# Ranking minibinder variants against a Blattabacterium DUF192 protein

The target is a DUF192 domain-containing protein from Blattabacterium. The site in question is a patch of loops and strands carrying aromatic, polar and charged side chains.

Target sequence: MKKIKILFLFFLFFLFSASEKSENEESLFFDVGDQLEIEFLKHGELYMKNKNFLIKKIDVELANTPIKIKNGLMYRSSLKENRGMLFLLTNKEDIYQINMKNMRIPLDIIYIDYFNTVFFINKYVYPMNRIEKINISNIKYILEINAGMSDKWGIKQGKTKIFFNK

Starting minibinder, 72 residues: MFEALKKAYKALPASQLQKGKEILLQAIEQINDQLEAARLDGEVFSDEEEDEIEAEFKAFVQEVLEYIDANQ

Modelled complex:
């Protein structure tokens, strides 16, 4: 009952309050790699919960610029089991550049809504496969992990919550 | 429950749709933070009650976000 009243009060207050605007941030072109082999860069951690039970904690690299979103895990020969790439969608048109072209490893592709809930899982997406298009209007993050890990860790579509920390 | 708010968003001029989206997303983030904090404090409520409220709010959010994306 308190949560319901808090949700409504906060929602109404926020909509009628003066908005705060964040300024533009420059894209990070300083990390242009010149090597053939791309190292995994830990930028943070994801915590995955089913009904308050922590089921998994993984390390993530962020794709938070148009170039990083386009490249994703492209050309990487491996991804350690407890690692993933988290795509932060600043411009939703950039998501249509995500594809499995030039991928070397199969992936599970997990779509996370603005409520931190797993909305959709595209499982066992192999290199060169087409990625099934879904409506992404409510999608906050896309997570790419090794194929099969969503099943192994017990990620449940519509139920699992995923929290980014860093 | 959210019909007046839906109508308000659909009445925004095109130049204001992105700002309206940003405000909505900030409100969602704050609600998410409050719910997580309440769970950490050990507050108890039924999963069905929580699901019903989240479903109504999620449907509102989805409809508004789809409208904004289609009209940008």
């Amino acid at each position: 009952m308190k949560k319901i009243k808090i949700l409504f009060l906060f929602f109404l207050f926020f909509l009628f309050s003066a908005s705060e605007k964040s300024e533009n941030e420059e894209s990070l072109f300083f990390d242009v790699g010149d090597q053939l082999e791309i190292e995994f860069l830990k930028h943070g951690e994801l915590y995955m919960k089913n009904k308050n039970f922590l089921i998994k904690k993984i390390d993530v690299e962020l794709a938070n610029t148009p170039i990083k979103i386009k490249n994703g895990l492209m050309y990487r020969s491996s991804l350690k089991e407890n690692r993933g790439m988290l795509f932060l969608l600043t411009n939703k048109e950039d998501i249509y550049q995500i594809n499995m072209k030039n991928m070397r490893i199969p992936l599970d592709i997990i779509y996370i809504d603005y409520f931190n809930t797993v909305f959709f899982i595209n499982k066992y997406v192999y290199p060169m496969n087409r990625i099934e298009k879904i409506n992404i209007s409510n999608i906050k993050y896309i997570l790419e992990i090794n194929a099969g890990m969503s099943d192994k860790w017990g990620i449940k579509q519509g139920k699992t919550k995923i929290f980014f920390n860093k | 429950m959210f019909e007046a708010l839906k109508k308000a968003y659909k009445a925004l001029p095109a130049s204001q749709l992105q700002k309206g989206k940003e405000i909505l997303l900030q409100a969602i983030e704050q609600i998410n933070d409050q719910l997580e904090a309440a769970r950490l404090d050990g507050e108890v409520f039924s999963d069905e009650e929580e699901d019903e409220i989240e479903a109504e709010f999620k449907a509102f959010v989805q409809e508004v976000l789809e409208y904004i994306d289609a009209n940008q």

In the starting model, binder helices 2 and 3 lie against the target loop containing Y114 and F115, and helix 3 extends to target N135, S137 and N138. Several binder residues also touch the target's hydrophobic N-terminal stretch. Every structure and binding effect here is a computed estimate, presumably reasonable but never measured.

Each candidate is built on the template, meaning the best design so far. Target residues are labelled as such, and all others belong to the binder.

## Candidate 1: Q26H+N32Y+E49I

The predicted effect of Q26H+N32Y+E49I on binding is detrimental. In the template's helix 2, Q26 rests against target F14 and N32 hydrogen-bonds to the backbone of target Y114, while E49 in helix 3 has no stable partner. The variant cannot be placed reliably. Losing the backbone bond is a plausible cause, but N32Y is not tested alone.

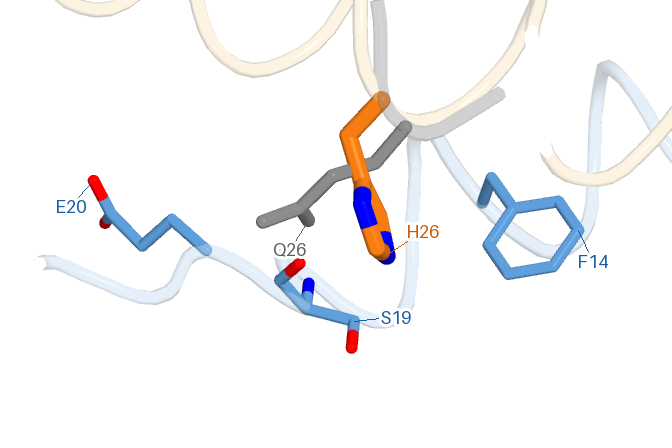
Q26H near target F14, S19 and E20, with the old side chain gray, the new one orange and target residues blue. Only one of the repeated predictions is pictured each time, with dashes for its possible hydrogen bonds; the discussion ignores those that don't recur across predictions.

## Candidate 2: V61K

Applied to this binder, V61K is predicted to hurt binding. V61 in helix 3 sits against target F115, and with lysine there the complex has no dependable arrangement. A long, charged side chain probably fits poorly into this close hydrophobic contact.

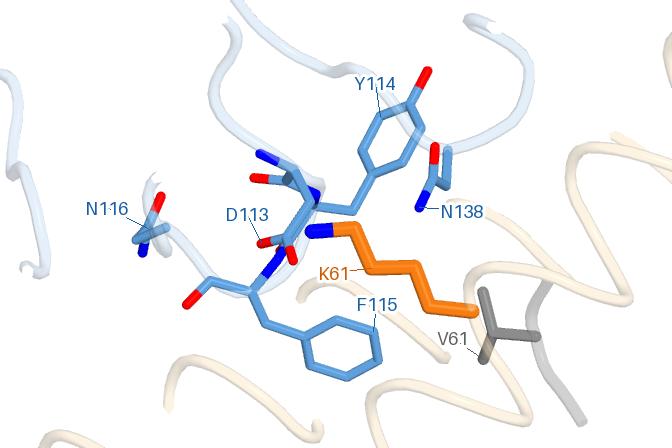
V61K overlaid on the template's pose, near target Y114 and F115.

## Candidate 3: A38L

In the modelled complex, the A38L variant binds about as well as the template. A38 in helix 2 has no lasting contact, and leucine only grazes target K3. Elsewhere, E36 loses its packing with target F163, and F45 with target K3. The starting design remains the template.

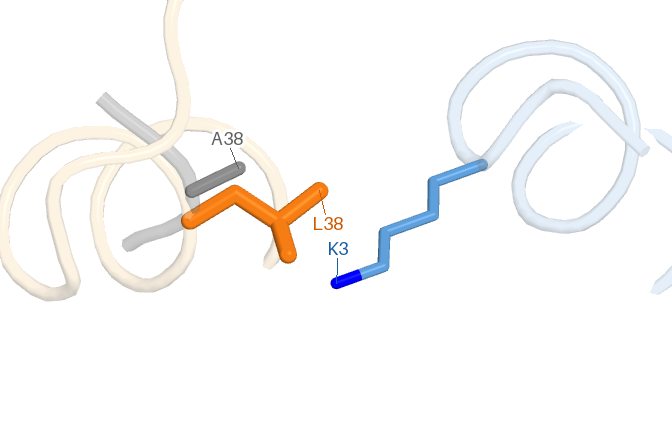
A38L beside target K3.

## Candidate 4: Q62F

In this binder, Q62F is expected to boost binding. Glutamine at this helix 3 position only brushes target N138, whereas phenylalanine nestles among target D113, F115, F119 and N138. The ring likely fills a partly aromatic hollow. Nearby, E66 gains a hydrogen bond to target N138, and L65 lets go of target S137 and N138. Q62F is carried forward.

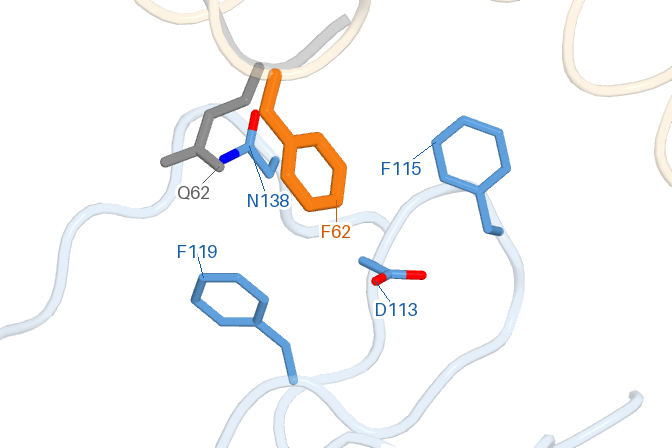
Q62F with target D113, F115, F119 and N138.

## Candidate 5: Q34L

The computed effect of Q34L on binding is roughly neutral. Q34 in helix 2 touches target L7, and leucine meets target L9 in a shifted pose. Other contacts along the target's N-terminal stretch come and go, apparently an even trade. The template keeps Q34.

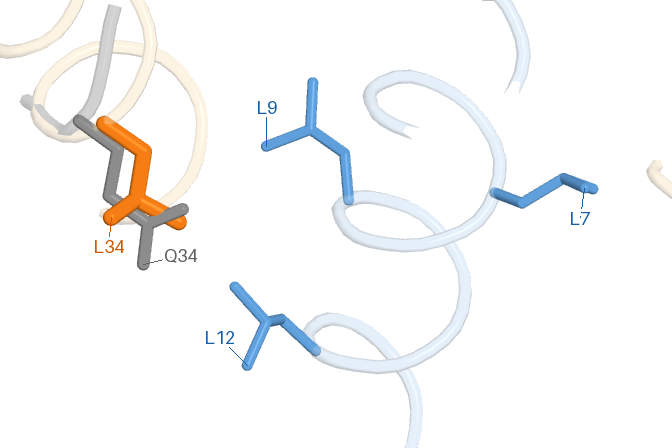
Q34L near target L7, L9 and L12.

## Candidate 6: F2D+Q34R+D47A

Applied to the template, F2D+Q34R+D47A is predicted to be strongly detrimental. F2, in the opening loop, and Q34 had rested on target F8 and L7 respectively, and D47 in helix 3 had formed a salt bridge with target K51. No trustworthy pose emerges. Placing charges beside hydrophobic residues and deleting an ion pair could both contribute.

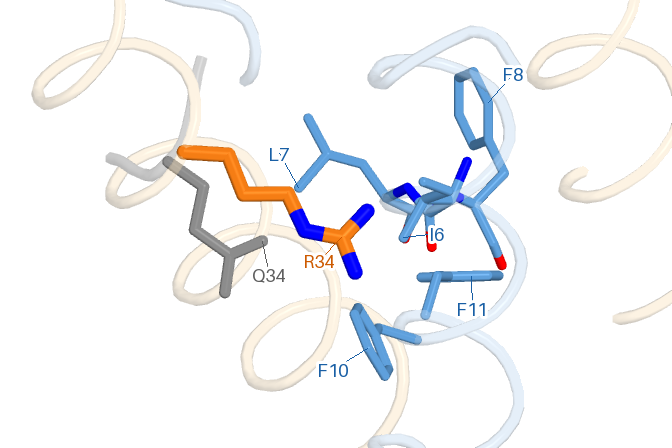
Q34R overlaid on the template's pose, near target L7, F8 and F11.

## Candidate 7: L65Y

In simulations of the complex, the L65Y variant binds far less favorably than the template. L65 in helix 3 lies against target Y114, and the tyrosine variant has no well-defined placement. The space may suit a leucine but not a longer, rigid ring with a polar tip.

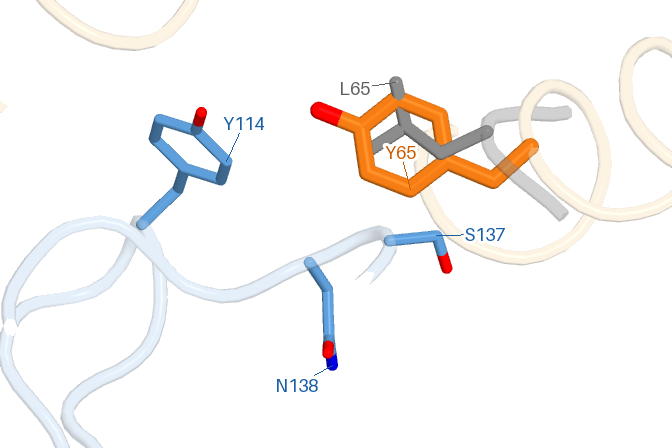
L65Y with target Y114, S137 and N138.

## Candidate 8: K21L+D51E+D69Q

In this binder, K21L+D51E+D69Q sharply reduces predicted binding. D69 in helix 3 had a salt bridge to target K92 and a hydrogen bond to target S137. K21 in helix 2 hardly reached target K92, and D51 in helix 3 had no regular partner. Removing the charge at 69 is a natural suspect, but the new pose is uncertain and the substitutions come together.

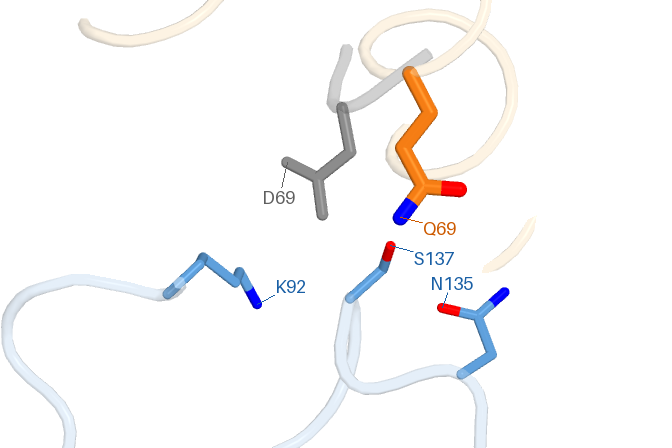
D69Q overlaid on the template's pose, near target K92, N135 and S137.

## Candidate 9: I31F

The modelled effect of I31F on binding is favorable. Isoleucine in helix 2 contacts target F11, whereas phenylalanine lies on target F115. Some other contacts with the target's N-terminal stretch disappear, which suggests that aromatic packing on the loop is worth more. I31F joins Q62F in the template.

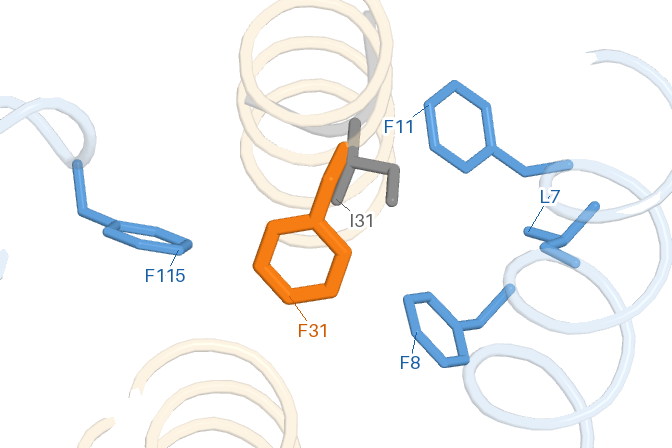
I31F with target L7, F8, F11 and F115.

## Candidate 10: Q30M

Applied to this binder, Q30M is predicted to be about neutral. The pose moves, but neither side chain at this helix 2 position keeps hold of the target, which may be why the swap matters little. Q30 stays.

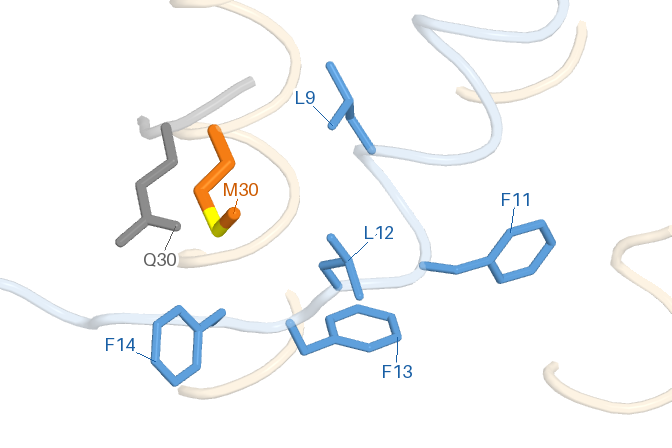
Q30M with target F11, F13 and F14.

## Candidate 11: E50L

In the modelled complex, the E50L variant binds more favorably than the template. Neither residue at this helix 3 position makes a persistent contact, so there is no direct explanation. The binder does shift, bringing F2 onto target F10, F45 onto target K5, and Q30 into a hydrogen bond with the backbone of target F16. E50L is kept.

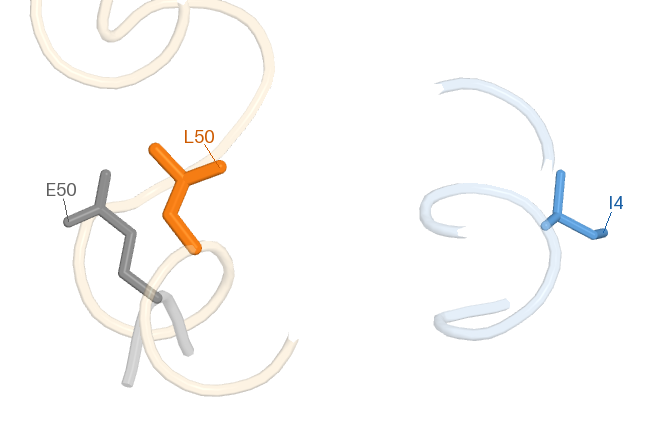
E50L with target I4.

## Candidate 12: I28M

In this binder, I28M is expected to reduce binding. Both side chains reach from helix 2 to target Y114 and F115, but the pose changes and the contacts just gained by F2, Q30 and F45 vanish. Compact, branched isoleucine may fit the two rings better than flexible methionine.

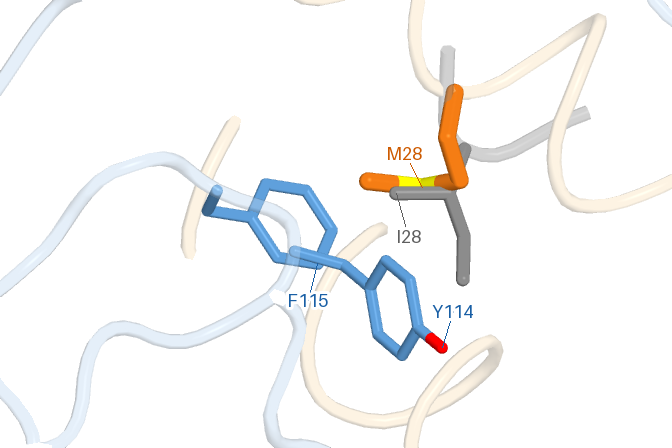
I28M beside target Y114 and F115.

## Candidate 13: F45M+E49H+V61A

The predicted effect of F45M+E49H+V61A on binding is favorable. Loop residue F45 had packed against target K5 and E49 had formed a salt bridge with it, yet neither replacement holds a contact. A61 still touches target F115. Alanine might let helix 3 settle closer, though no single substitution can be credited. All three enter the template.

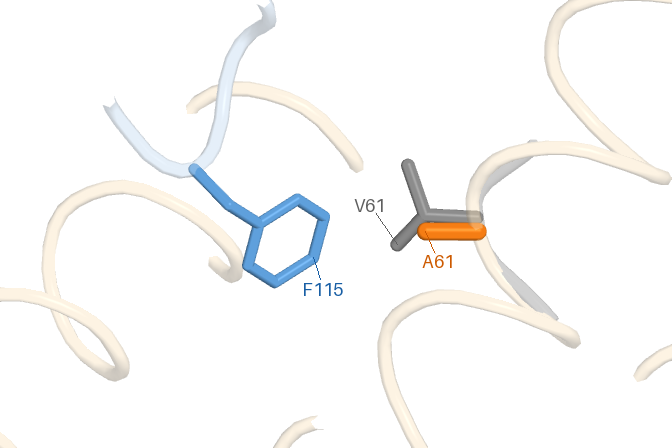
V61A beside target F115.

## Candidate 14: F62Q

Applied to the new template, F62Q is predicted to be highly detrimental. Going back to glutamine keeps the contact with target N138 but gives up target D113, F115 and F119. This mirrors candidate 4 and suggests that the ring still matters after the intervening changes.

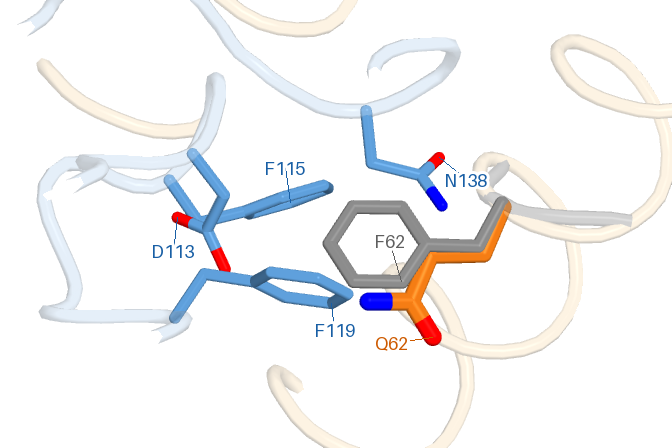
F62Q with target D113, F115, F119 and N138.

## Candidate 15: L25W+F57Y+K58L

In simulations, the L25W+F57Y+K58L variant binds much less favorably than the template. L25 in helix 2 had covered target Y114, while F57 and K58 in helix 3 had leaned on target F115. K58 also formed a salt bridge with target D113. The variant finds no convincing pose, and crowding, a buried hydroxyl or the missing charge could each be responsible.

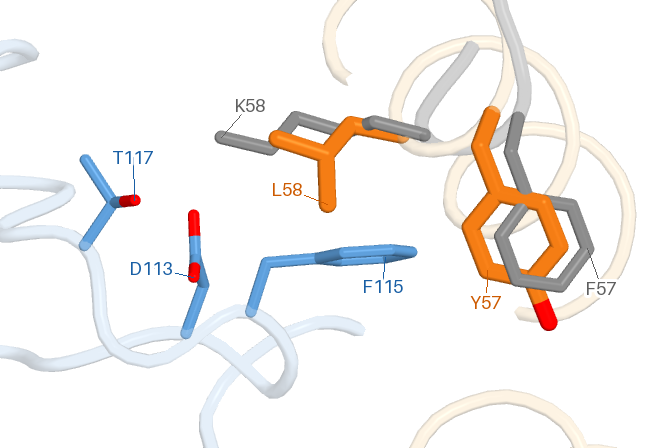
K58L and F57Y overlaid on the template's pose, near target D113, F115 and T117.

## Candidate 16: F62Y

In this binder, F62Y lowers predicted binding. Tyrosine retains target D113, F119 and N138 as neighbors and adds a hydrogen bond to the aspartate. However, it leaves target F115 as the pose shifts, and K58 loses its salt bridge to target D113. The hydroxyl may be competing with that lysine while pulling the ring out of place.

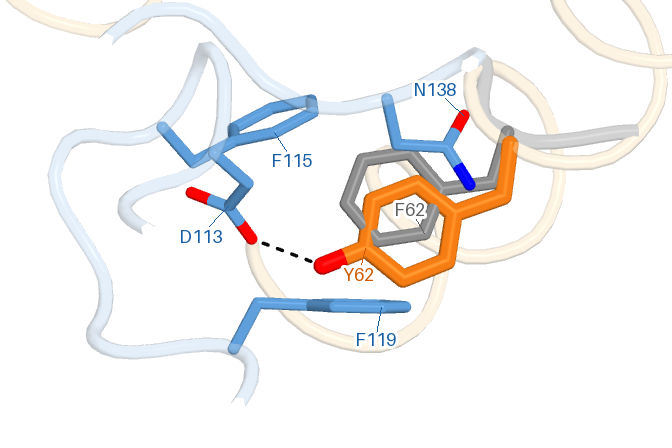
F62Y with target D113, F115, F119 and N138, the old binder overlaid on the new pose.

## Candidate 17: I28W

The computed effect of I28W on binding is severely detrimental. Isoleucine fits against target Y114 and F115, and tryptophan leaves the binder without a reliable placement. Together with I28M, this points to a snug space that tolerates extra length poorly and extra bulk even less.

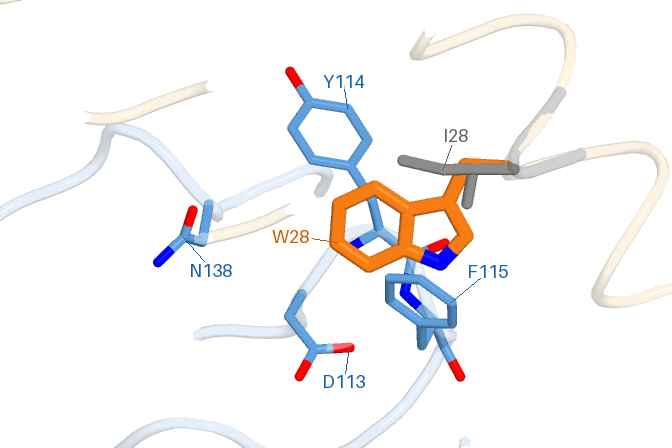
I28W overlaid on the template's pose, near target Y114 and F115.

## Candidate 18: D69Q

Applied alone, D69Q is predicted to weaken binding. Aspartate touches and hydrogen-bonds to target S137. Glutamine, in a shifted pose, bonds to that residue's backbone and to target K92, so the contacts do not readily explain the loss. A short, negative side chain may simply suit a spot near that lysine better.

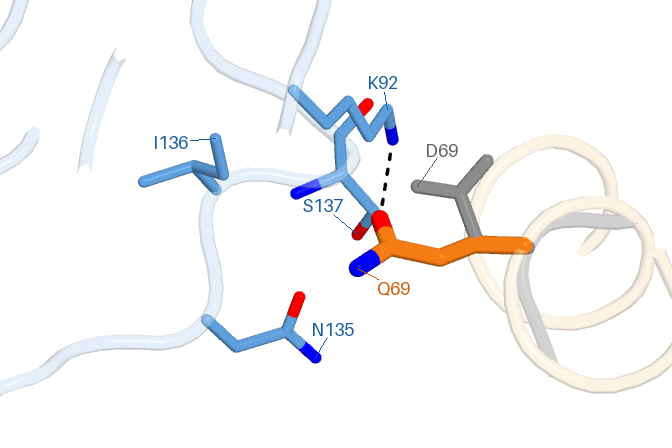
D69Q with target K92, N135, I136 and S137.

## Candidate 19: E66D

In the modelled complex, the E66D variant binds less favorably than the template. E66 in helix 3 rests on target S137 and hydrogen-bonds to target N138. The shorter aspartate bonds to target N135 and S137 instead, and the binder shifts, with D47 gaining a hydrogen bond to target N52. Since the charge is unchanged, reach is the likely difference.

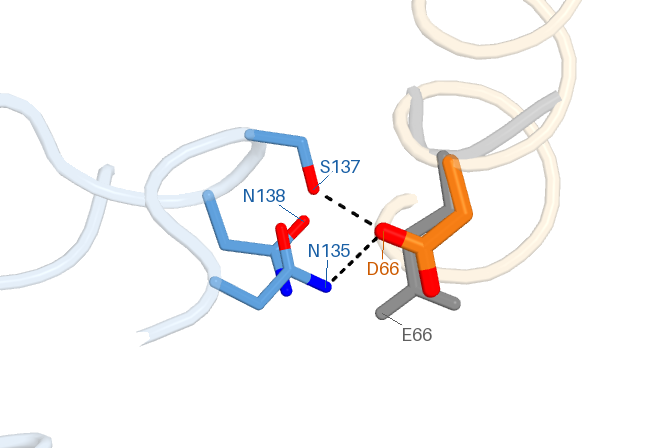
E66D with target N135, S137 and N138, the old binder overlaid on the new pose.

## The best design and what the target wants

Candidate 13 is the best overall. It carries I31F+F45M+E49H+E50L+V61A+Q62F, has a confidently modelled interface, and is predicted to bind far better than the start.

Final sequence: MFEALKKAYKALPASQLQKGKEILLQAIEQFNDQLEAARLDGEVMSDEHLDEIEAEFKAFAFEVLEYIDANQ

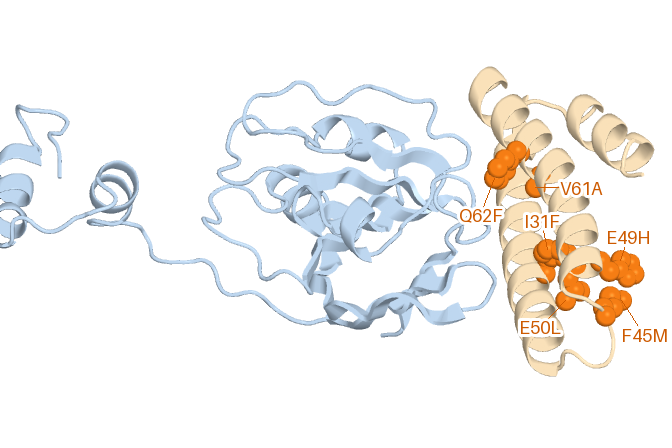
The final complex, with the target pale blue, the binder pale orange and side chains that differ from the start as orange spheres.

The predictions favor a close hydrophobic fit around target Y114 and F115. Binder L25, I28 and L65 cover the tyrosine, and N32 hydrogen-bonds to its backbone. I28, F31, F57, K58, A61 and F62 surround the phenylalanine. The clearest preference is for phenylalanine at 62, where it also reaches target F119. Phenylalanine is favored at 31 too, along with isoleucine at 28, leucine at 65 and probably a small nonpolar residue at 61.

Around this core, the model pairs binder E36, E54 and K58 with target K49, K161 and D113 respectively, although none is tested alone. Glutamate at 66 and aspartate at 69 are the preferred partners for target N138 and S137. Leucine at 50 helps predicted binding without a clear contact, and the final interface includes none of the target's N-terminal stretch.

The predictions argue against lysine at 61, larger rings at 28 or 65, methionine at 28, and glutamine or tyrosine at 62. They also caution against judging a substitution by its new hydrogen bonds: F62Y, D69Q and E66D each form some, and each is expected to weaken binding.